Designing a minibinder against ammonia monooxygenase

The target is bacterial ammonia monooxygenase: MSALGSKLRKLEGGRVAFMCPGCQQAHHVTVDGSRGWTFNGDGDRPTFSPSVLVSGTVPITDEEHARLMAGEKIEPVSLICHSFVTDGRIRFLNDCTHDLAGKTMDLPDWPGRAA

The starting binder is: MLRRSLDQGYTFPYYDRGDYDVFIDVYEGEVVASVYDEEGKLLPLTKRLREKISSPYEIERKARRLKRKVEELLSQ

Predicted starting complex, target first:
């Protein structure tokens, strides 16, 4: 019973997850506790506050992974995904390193599920 | 701007392994796999799904190794 409306997954520890179309990865935020996001409680039209900032590295290809396993050093590529999620829409700020920087769209449905 | 921990340095592409949600992240100098069941509960096996890192160059190799361990454990 981890589904929370059509857009979210509820996870242990006061976390919820959504699928980010910019990163094509799930992001999770803590909505419980002093360091968490506020959440409107709506899994179909979620709002989180304040912005969500995820920093990390771009996933490598299977070919790049094989080169890593053979001992080659592959330079990590930075990923910045900075967004506001409001009423079920995600607005990417211009500092995103992916192709949807500056764009706004509906959050996708959580994969493999329907509301 | 609210900042989550900057040590979240790798997110393996999310995947649904049957009824499990799998996340692989970097926390406090470790690569950690978190596996949640269909009720959203963290599986106890995740206590053993972590590897220390000493540089960013190790993250991808160790993340993919953890992914393989998850696949093996969930296939049992």
């Amino acid at each position: 019973m981890s589904a929370l409306g059509s857009k979210l997954r509820k996870l242990e520890g006061g976390r919820v997850a959504f699928m980010c179309p910019g990163c094509q990865q799930a992001h999770h935020v803590t909505v419980d506790g002093s360091r968490g996001w506020t959440f409107n409680g709506d899994g179909d039209r979620p709002t989180f506050s304040p912005s969500v900032l995820v920093s990390g590295t771009v996933p490598i290809t299977d070919e790049e992974h094989a080169r890593l396993m053979a001992g080659e050093k592959i330079e990590p590529v930075s990923l910045i995904c900075h967004s506001f999620v409001t009423d079920g829409r995600i607005r990417f700020l211009n500092d995103c390193t992916h192709d949807l920087a500056g764009k706004t769209m509906d959050l996708p449905d959580w994969p493999g599920r329907a509301a | 701007m609210l900042r989550r921990s900057l040590d979240q340095g790798y997110t393996f592409p999310y995947y649904d392994r049957g009824d499990y949600d799998v996340f692989i992240d970097v926390y406090e100098g470790e690569v950690v796999a978190s596996v949640y069941d269909e009720e959203g509960k963290l599986l106890p096996l995740t206590k053993r799904l972590r590897e220390k890192i000493s540089s960013p160059y190790e993250i991808e190799r160790k993340a993919r190794r953890l992914k393989r361990k998850v696949e093996e454990l969930l296939s049992q």

Every structure and binding outcome described here is a computed prediction, not a measurement.

Problem 1. The binder's Gln8, in a loop, grazes the target's His28, Ser55 and Gly56. What does Gln8→Ile do?

Solution. Predicted binding is about the same. Ile8 settles against the target's Gly56 to no net benefit, and the starting design remains the running best.

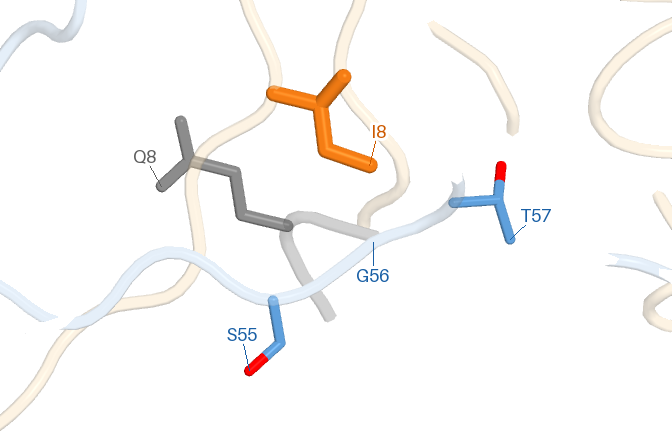
Gln8→Ile, with the old side chain in gray, the new one in orange, and the target's Ser55, Gly56 and Thr57 in blue. Dashes in these pictures mark polar contacts in a single prediction; the text goes by what most predictions agree on, which may be fewer bonds.

Problem 2. The binder's loop residue Gly40 hydrogen-bonds with the target's Glu12, backbone to backbone. What follows from Gly40→Ala?

Solution. Predicted binding is weaker, so glycine stays. The variant cannot be placed reliably on the target. The loop may need a backbone shape that only glycine adopts easily.

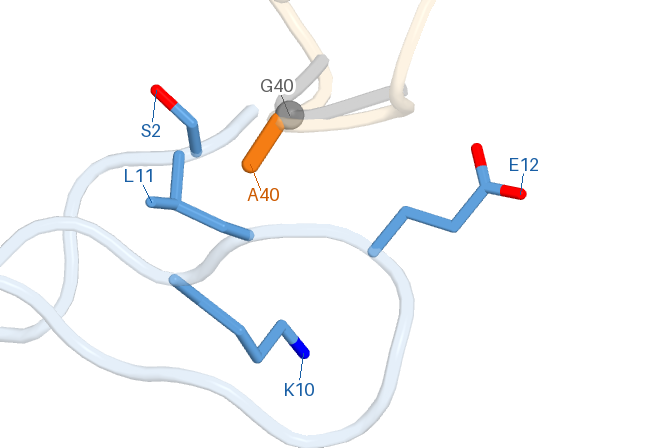
Gly40→Ala, overlaid on the earlier pose beside the target's Ser2, Lys10, Leu11 and Glu12.

Problem 3. On the binder's first strand, Tyr14 rests against the target's Met19, Ala26 and Trp110; on its second, Phe23 covers the target's Leu11, Ala26 and His28. Its loop residue Glu39 skims the target's Met1 and Ser2. How does Tyr14→Asn + Phe23→Arg + Glu39→Gly fare?

Solution. The variant is dropped, with much weaker predicted binding and no dependable pose. Replacing two aromatic rings with polar groups probably strips packing from a largely hydrophobic patch, though no substitution is isolated.

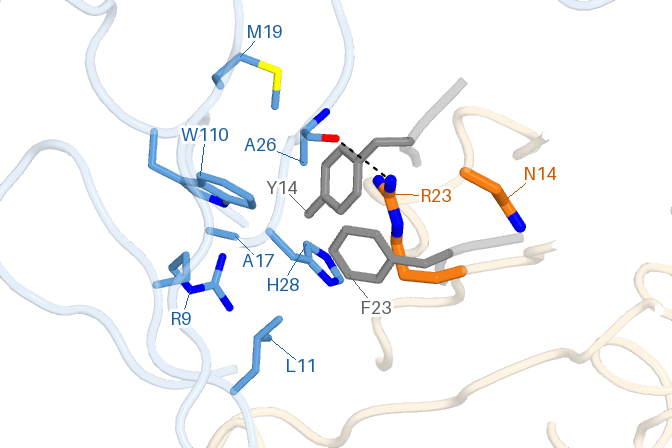
Tyr14→Asn + Phe23→Arg near the target's Leu11, Met19, Ala26, His28 and Trp110.

Problem 4. Pro13, in the binder's first strand, lies against the target's Pro59. What would you expect of Pro13→Tyr?

Solution. Predicted binding is much stronger, and this becomes the running best. Tyr13 only brushes the target's Gln25 and Pro59, so its own contacts do not explain the gain. However, the binder's Tyr10 now meets the target's Val54 and Gly56 and hydrogen-bonds to the backbone of Thr57. Proline restricts the backbone and lacks an amide hydrogen, so its removal may let the strand seat better.

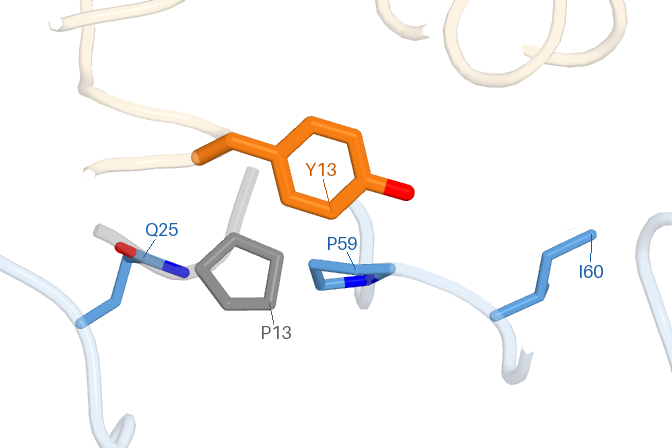
Pro13→Tyr beside the target's Gln25, Pro59 and Ile60.

Problem 5. The binder's loop residue Leu2 grazes the target's Pro50 and Ser51. In its first strand, Phe12 lies along the target's Thr57, Val58 and Pro59, while Asp16 skims the target's Gly112 and Arg113. What comes of Leu2→Ser + Phe12→Tyr + Asp16→Gln?

Solution. Stronger predicted binding carries all three into the running best. Tyr12 keeps the ring's packing and adds a backbone hydrogen bond to the target's Gln25, Gln16 hydrogen-bonds to the target's backbone at Pro111, and the binder's Ser2 makes no lasting contact. The new bonds may secure the strand, but the credit cannot be divided.

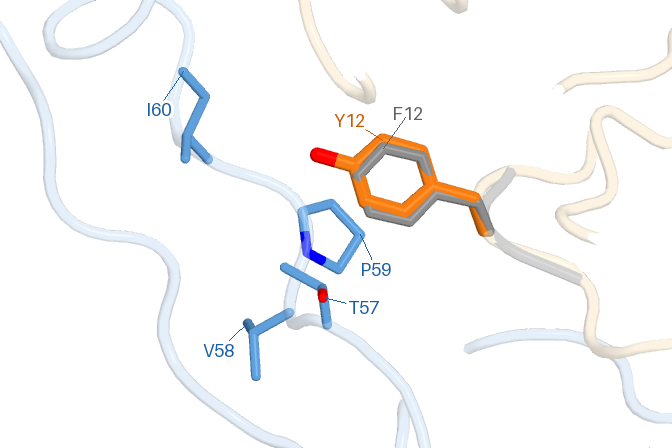
Phe12→Tyr beside the target's Thr57, Val58, Pro59 and Ile60.

Problem 6. The binder's Ser2 has no steady partner, its first-strand Thr11 leans on the target's Gln25, and its Tyr12 makes the contacts just described. What about Ser2→Ala + Thr11→Ile + Tyr12→Phe?

Solution. Predicted binding is much weaker, and none is kept. Ile11 meets the target's His28 instead, Phe12 only grazes the target's Thr57 and Pro59, and Ala2 stays unengaged. The strand seems to lose its fit, perhaps because isoleucine is bulkier and less polar than threonine.

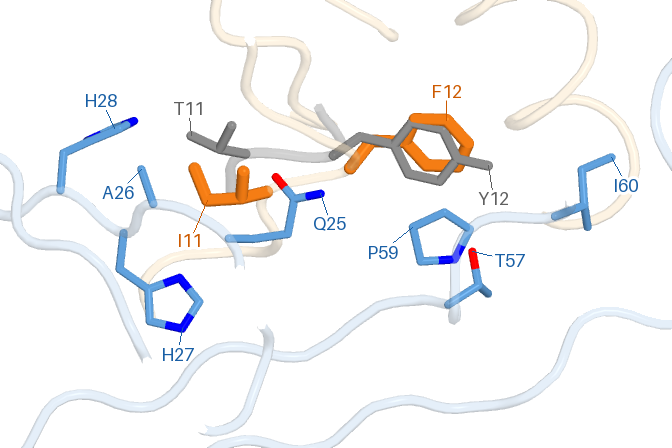
Thr11→Ile + Tyr12→Phe near the target's Gln25, His28, Thr57 and Pro59.

Problem 7. Tyr57, in the binder's second helix, rests on the target's Lys73 and Pro76. What does Tyr57→Arg do?

Solution. Predicted binding hardly changes, so tyrosine stays. Arg57 still meets the target's Pro76 and forms a salt bridge with its Glu75, plausibly offsetting the lost ring.

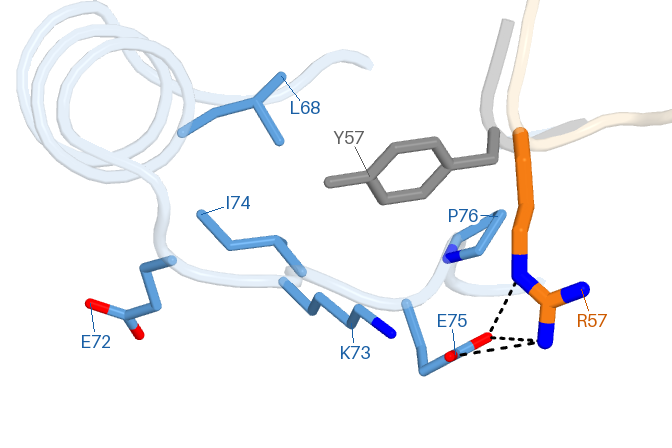
Tyr57→Arg near the target's Lys73, Glu75 and Pro76.

Problem 8. The binder's Tyr10 and Tyr12 line the target's stretch from Val54 to Pro59, with Tyr10 hydrogen-bonded to the backbone there. Its second-helix Arg61 brushes the target's Met69. How does Tyr10→Phe + Tyr12→Phe + Arg61→Phe fare?

Solution. The running best stands, as predicted binding is about level. Phe10 retains only the target's Gly56, and Phe61 finds no steady partner. Phe12 keeps the contacts of Tyr12, suggesting that this hydroxyl is dispensable and that Thr11→Ile is the likelier cause in trial 6.

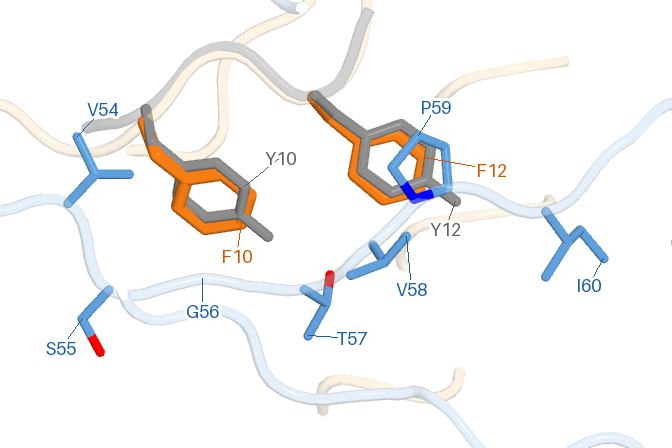
Tyr10→Phe + Tyr12→Phe along the target's Val54 through Ile60.

Problem 9. The binder's loop residue Asp7 has no lasting contact, and its second-strand Tyr20 skims the target's Arg113. Its third-strand Tyr36 lies on the target's Leu11 and hydrogen-bonds to Arg15. What follows from Asp7→Lys + Tyr20→Phe + Tyr36→Phe?

Solution. Predicted binding is essentially unchanged, and nothing carries forward. Lys7 reaches the target's Leu53, while Phe20 behaves much like the tyrosine. Phe36 loses the hydrogen bond but keeps the packing, so the ring may matter more than its hydroxyl.

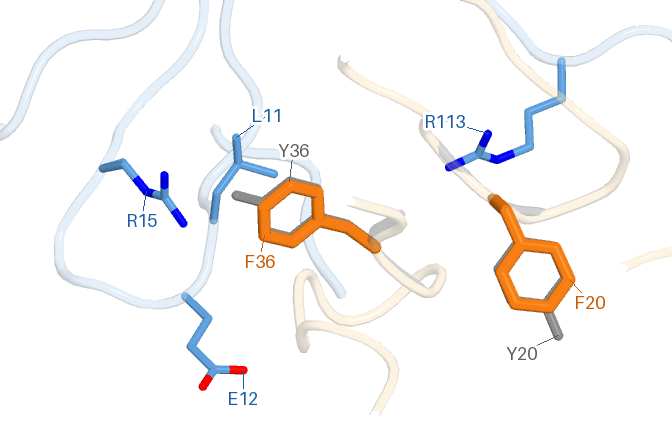
Tyr20→Phe + Tyr36→Phe near the target's Leu11, Glu12, Arg15 and Arg113.

Problem 10. The binder's helical Arg61 makes only glancing contact with the target's Met69. What does the charge reversal Arg61→Glu do?

Solution. It leaves predicted binding about the same and is not kept. Glu61 hydrogen-bonds to the target's His65, while the binder's Glu60 loses its packing against the target's Leu68. These changes may cancel.

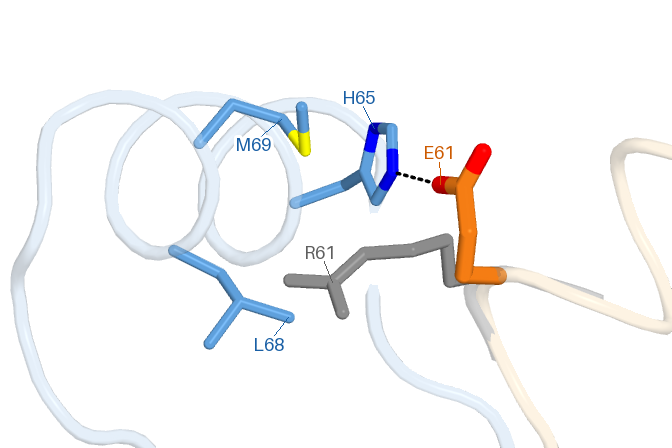
Arg61→Glu beside the target's His65, Leu68 and Met69.

Problem 11. In the binder's opening loop, Arg4 grazes the target's Leu53, and Leu6 nestles against the target's Leu53 and Val54. Its second-strand Asp21 forms salt bridges with the target's Arg9 and Arg113. What would you expect of Arg4→Lys + Leu6→Ala + Asp21→Ala?

Solution. Predicted binding is weaker, so the running best holds. Lys4 and Ala6 merely brush the target's Trp37 and Leu53, respectively, and Ala21 trades the salt bridges for contact with the target's Met1. Lost hydrophobic packing and lost charge pairing could both contribute.

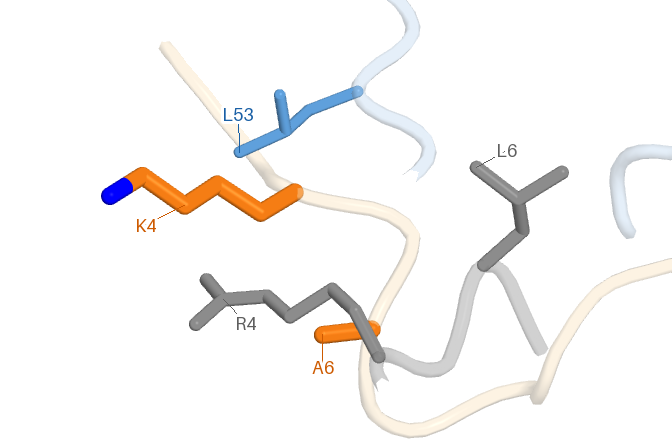
Arg4→Lys + Leu6→Ala near the target's Leu53.

Problem 12. In the running best, the binder's loop residue Gln8 now skims the target's Arg15, His28 and Thr30. What does Gln8→Ile do in this setting?

Solution. Again predicted binding scarcely moves, and glutamine stays. Ile8 fits against the target's Arg15 and His28, but the binder's Tyr36 loses its hydrogen bond to that arginine, possibly an even trade.

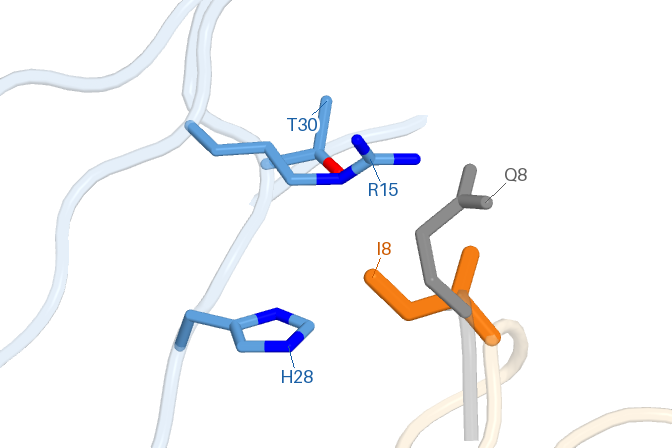
Gln8→Ile beside the target's Arg15, His28 and Thr30.

Problem 13. On the binder's strands, Gln16 bonds to the target's Pro111 backbone, and Phe23 sits among the target's Leu11, Ala17, His28 and Trp110. Its loop residue Glu39 rests on the target's Met1. What comes of Gln16→Trp + Phe23→Lys + Glu39→Asn?

Solution. Much weaker predicted binding rules the variant out, and its placement is too uncertain to give contacts. As in trial 3, a charge replaces the ring of Phe23 in mostly hydrophobic surroundings. That is a plausible shared cause, although both trials also alter the binder's Glu39 and another position.

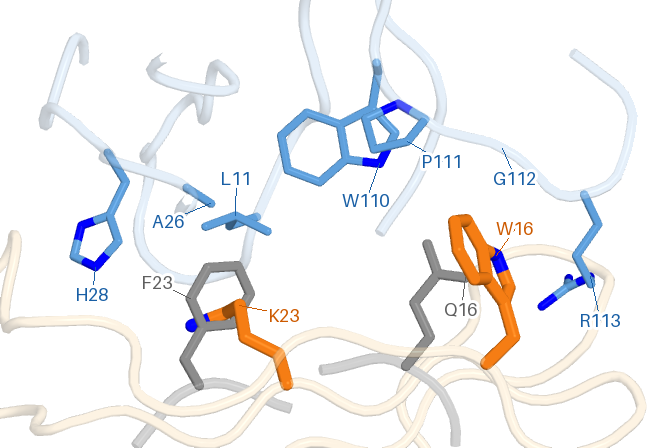
Gln16→Trp + Phe23→Lys near the target's Leu11, His28, Trp110 and Pro111.

Problem 14. The binder's Gln16 bonds to the target's Pro111, its loop residue Leu42 makes a backbone hydrogen bond to the target's Glu12, and its helical Tyr57 meets the target's Lys73 and Pro76. How does Gln16→Glu + Leu42→Arg + Tyr57→Lys fare?

Solution. Predicted binding is much weaker, and the set is discarded. Glu16 swaps its hydrogen bond for a salt bridge with the target's Arg113, and Lys57 retains the target's Pro76. Arg42 keeps the backbone bond but brings positive charge close to the target's Arg15. Since position 57 tolerates a positive charge in trial 7, repulsion at Arg42 is a reasonable, unproven suspect.

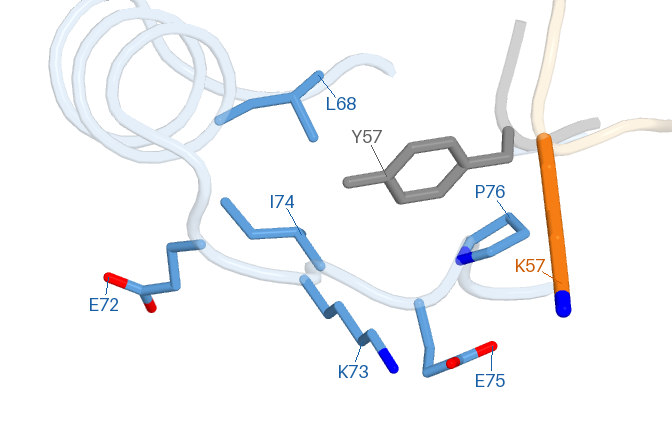
Tyr57→Lys near the target's Lys73, Glu75 and Pro76.

Problem 15. In the binder's loops, Arg3 has no steady partner and Lys41 grazes the target's Glu12. Its strand residue Asp21 pairs with the target's Arg9 and Arg113. What about Arg3→Val + Asp21→Asn + Lys41→Ile?

Solution. The running best stays, because predicted binding is much weaker. Val3 and Ile41 make little or no contact. Asn21 lies against the target's Met1 without salt bridges, and the binder's Gln16 loses its hydrogen bond, both as in trial 11. Asparagine is close to aspartate in shape, which points to the missing charge, though neither trial isolates it.

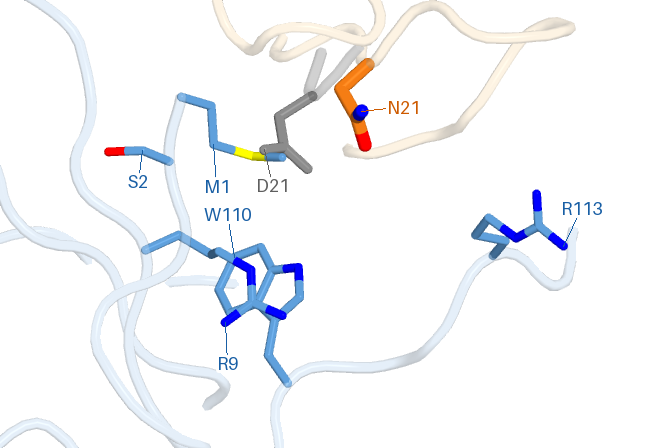
Asp21→Asn near the target's Met1, Arg9 and Arg113.

Problem 16. Asp7, in the binder's opening loop, makes no lasting contact with the target. What follows from Asp7→Ala?

Solution. Predicted binding holds about steady, and aspartate stays. Ala7 is equally unengaged, so this side chain probably contributes little.

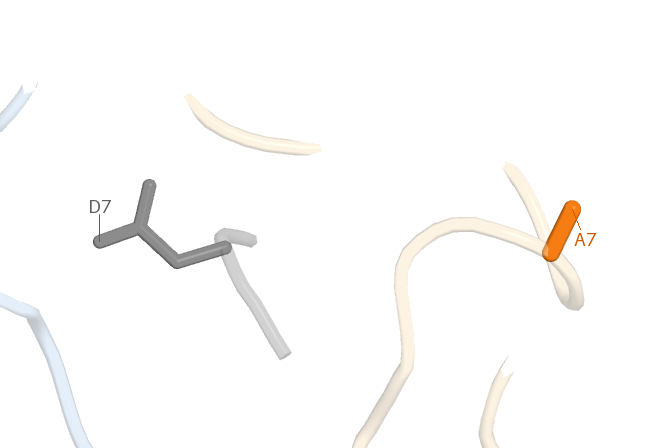
Asp7→Ala, with no target residue near enough to be drawn.

Problem 17. The binder's loop residue Asp19 bonds through its backbone to the target's Arg113, and its strand residue Tyr36 engages the target's Leu11 and Arg15. Its second-helix Arg64 forms a salt bridge with the target's Asp62 and a hydrogen bond with His65. What does Asp19→Leu + Tyr36→Gly + Arg64→Val do?

Solution. Predicted binding is much weaker, and none is adopted. Leu19 keeps the backbone bond, Gly36 only skims the target's Arg113, and Val64 lies against the target's His65, Leu68 and Met69. The binder shifts, and its Thr11 and Tyr12 lose their hold on the target's Gln25. Removing both a ring and a salt bridge may unseat it, and glycine may also loosen the third strand.

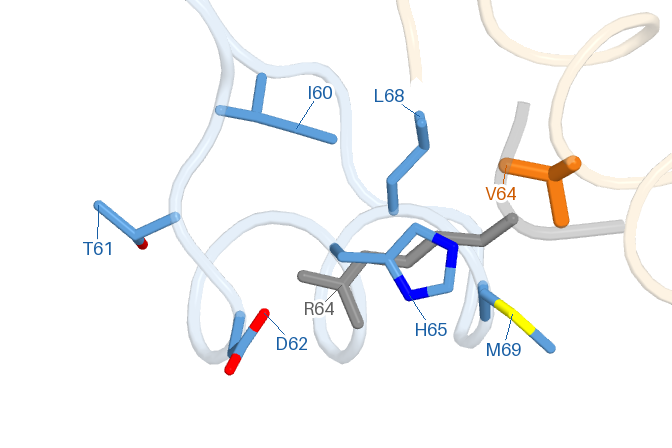
Arg64→Val near the target's Asp62, His65, Leu68 and Met69.

The best design overall comes from trial 5 and carries Leu2→Ser + Phe12→Tyr + Pro13→Tyr + Asp16→Gln. Its interface is confidently modelled, and its predicted binding is much stronger than the starting design's.

Its sequence is: MSRRSLDQGYTYYYYQRGDYDVFIDVYEGEVVASVYDEEGKLLPLTKRLREKISSPYEIERKARRLKRKVEELLSQ

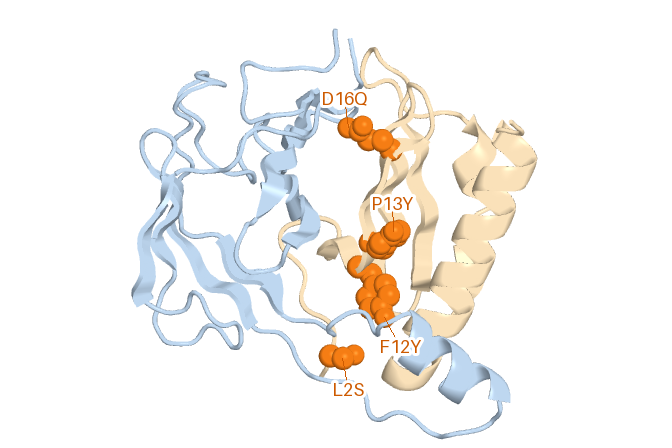
The final complex, with the target in pale blue, the binder in pale orange, and side chains that differ from the start as orange spheres.

What, then, does this target want? The predictions favor a binder whose first strand fits closely, with aromatic rings at positions 10 and 12 along the target's Val54 to Pro59, threonine at 11 beside the target's Gln25, and glutamine at 16 reaching the target's backbone. Tyrosine in place of proline at binder position 13 is the one gain traced to a single substitution.

They also favor aromatic side chains at binder positions 14, 23 and 36, over the target's hydrophobic surface around Leu11, Met19 and Trp110. Complementary charges complete the interface, with the binder's Asp21 facing the target's Arg9 and Arg113, and the binder's Arg64 facing the target's Asp62. These preferences are inferred mostly from grouped substitutions, whereas the preference for glycine over alanine at binder position 40 is tested alone.

Binder positions 7, 8, 57 and 61 can accept some variety without predicted gain. What the predictions disfavor, each in company with other substitutions, is a positive charge at binder position 23 or 42, a neutral residue at 21, isoleucine at 11, and loss of the rings that cover the hydrophobic surface.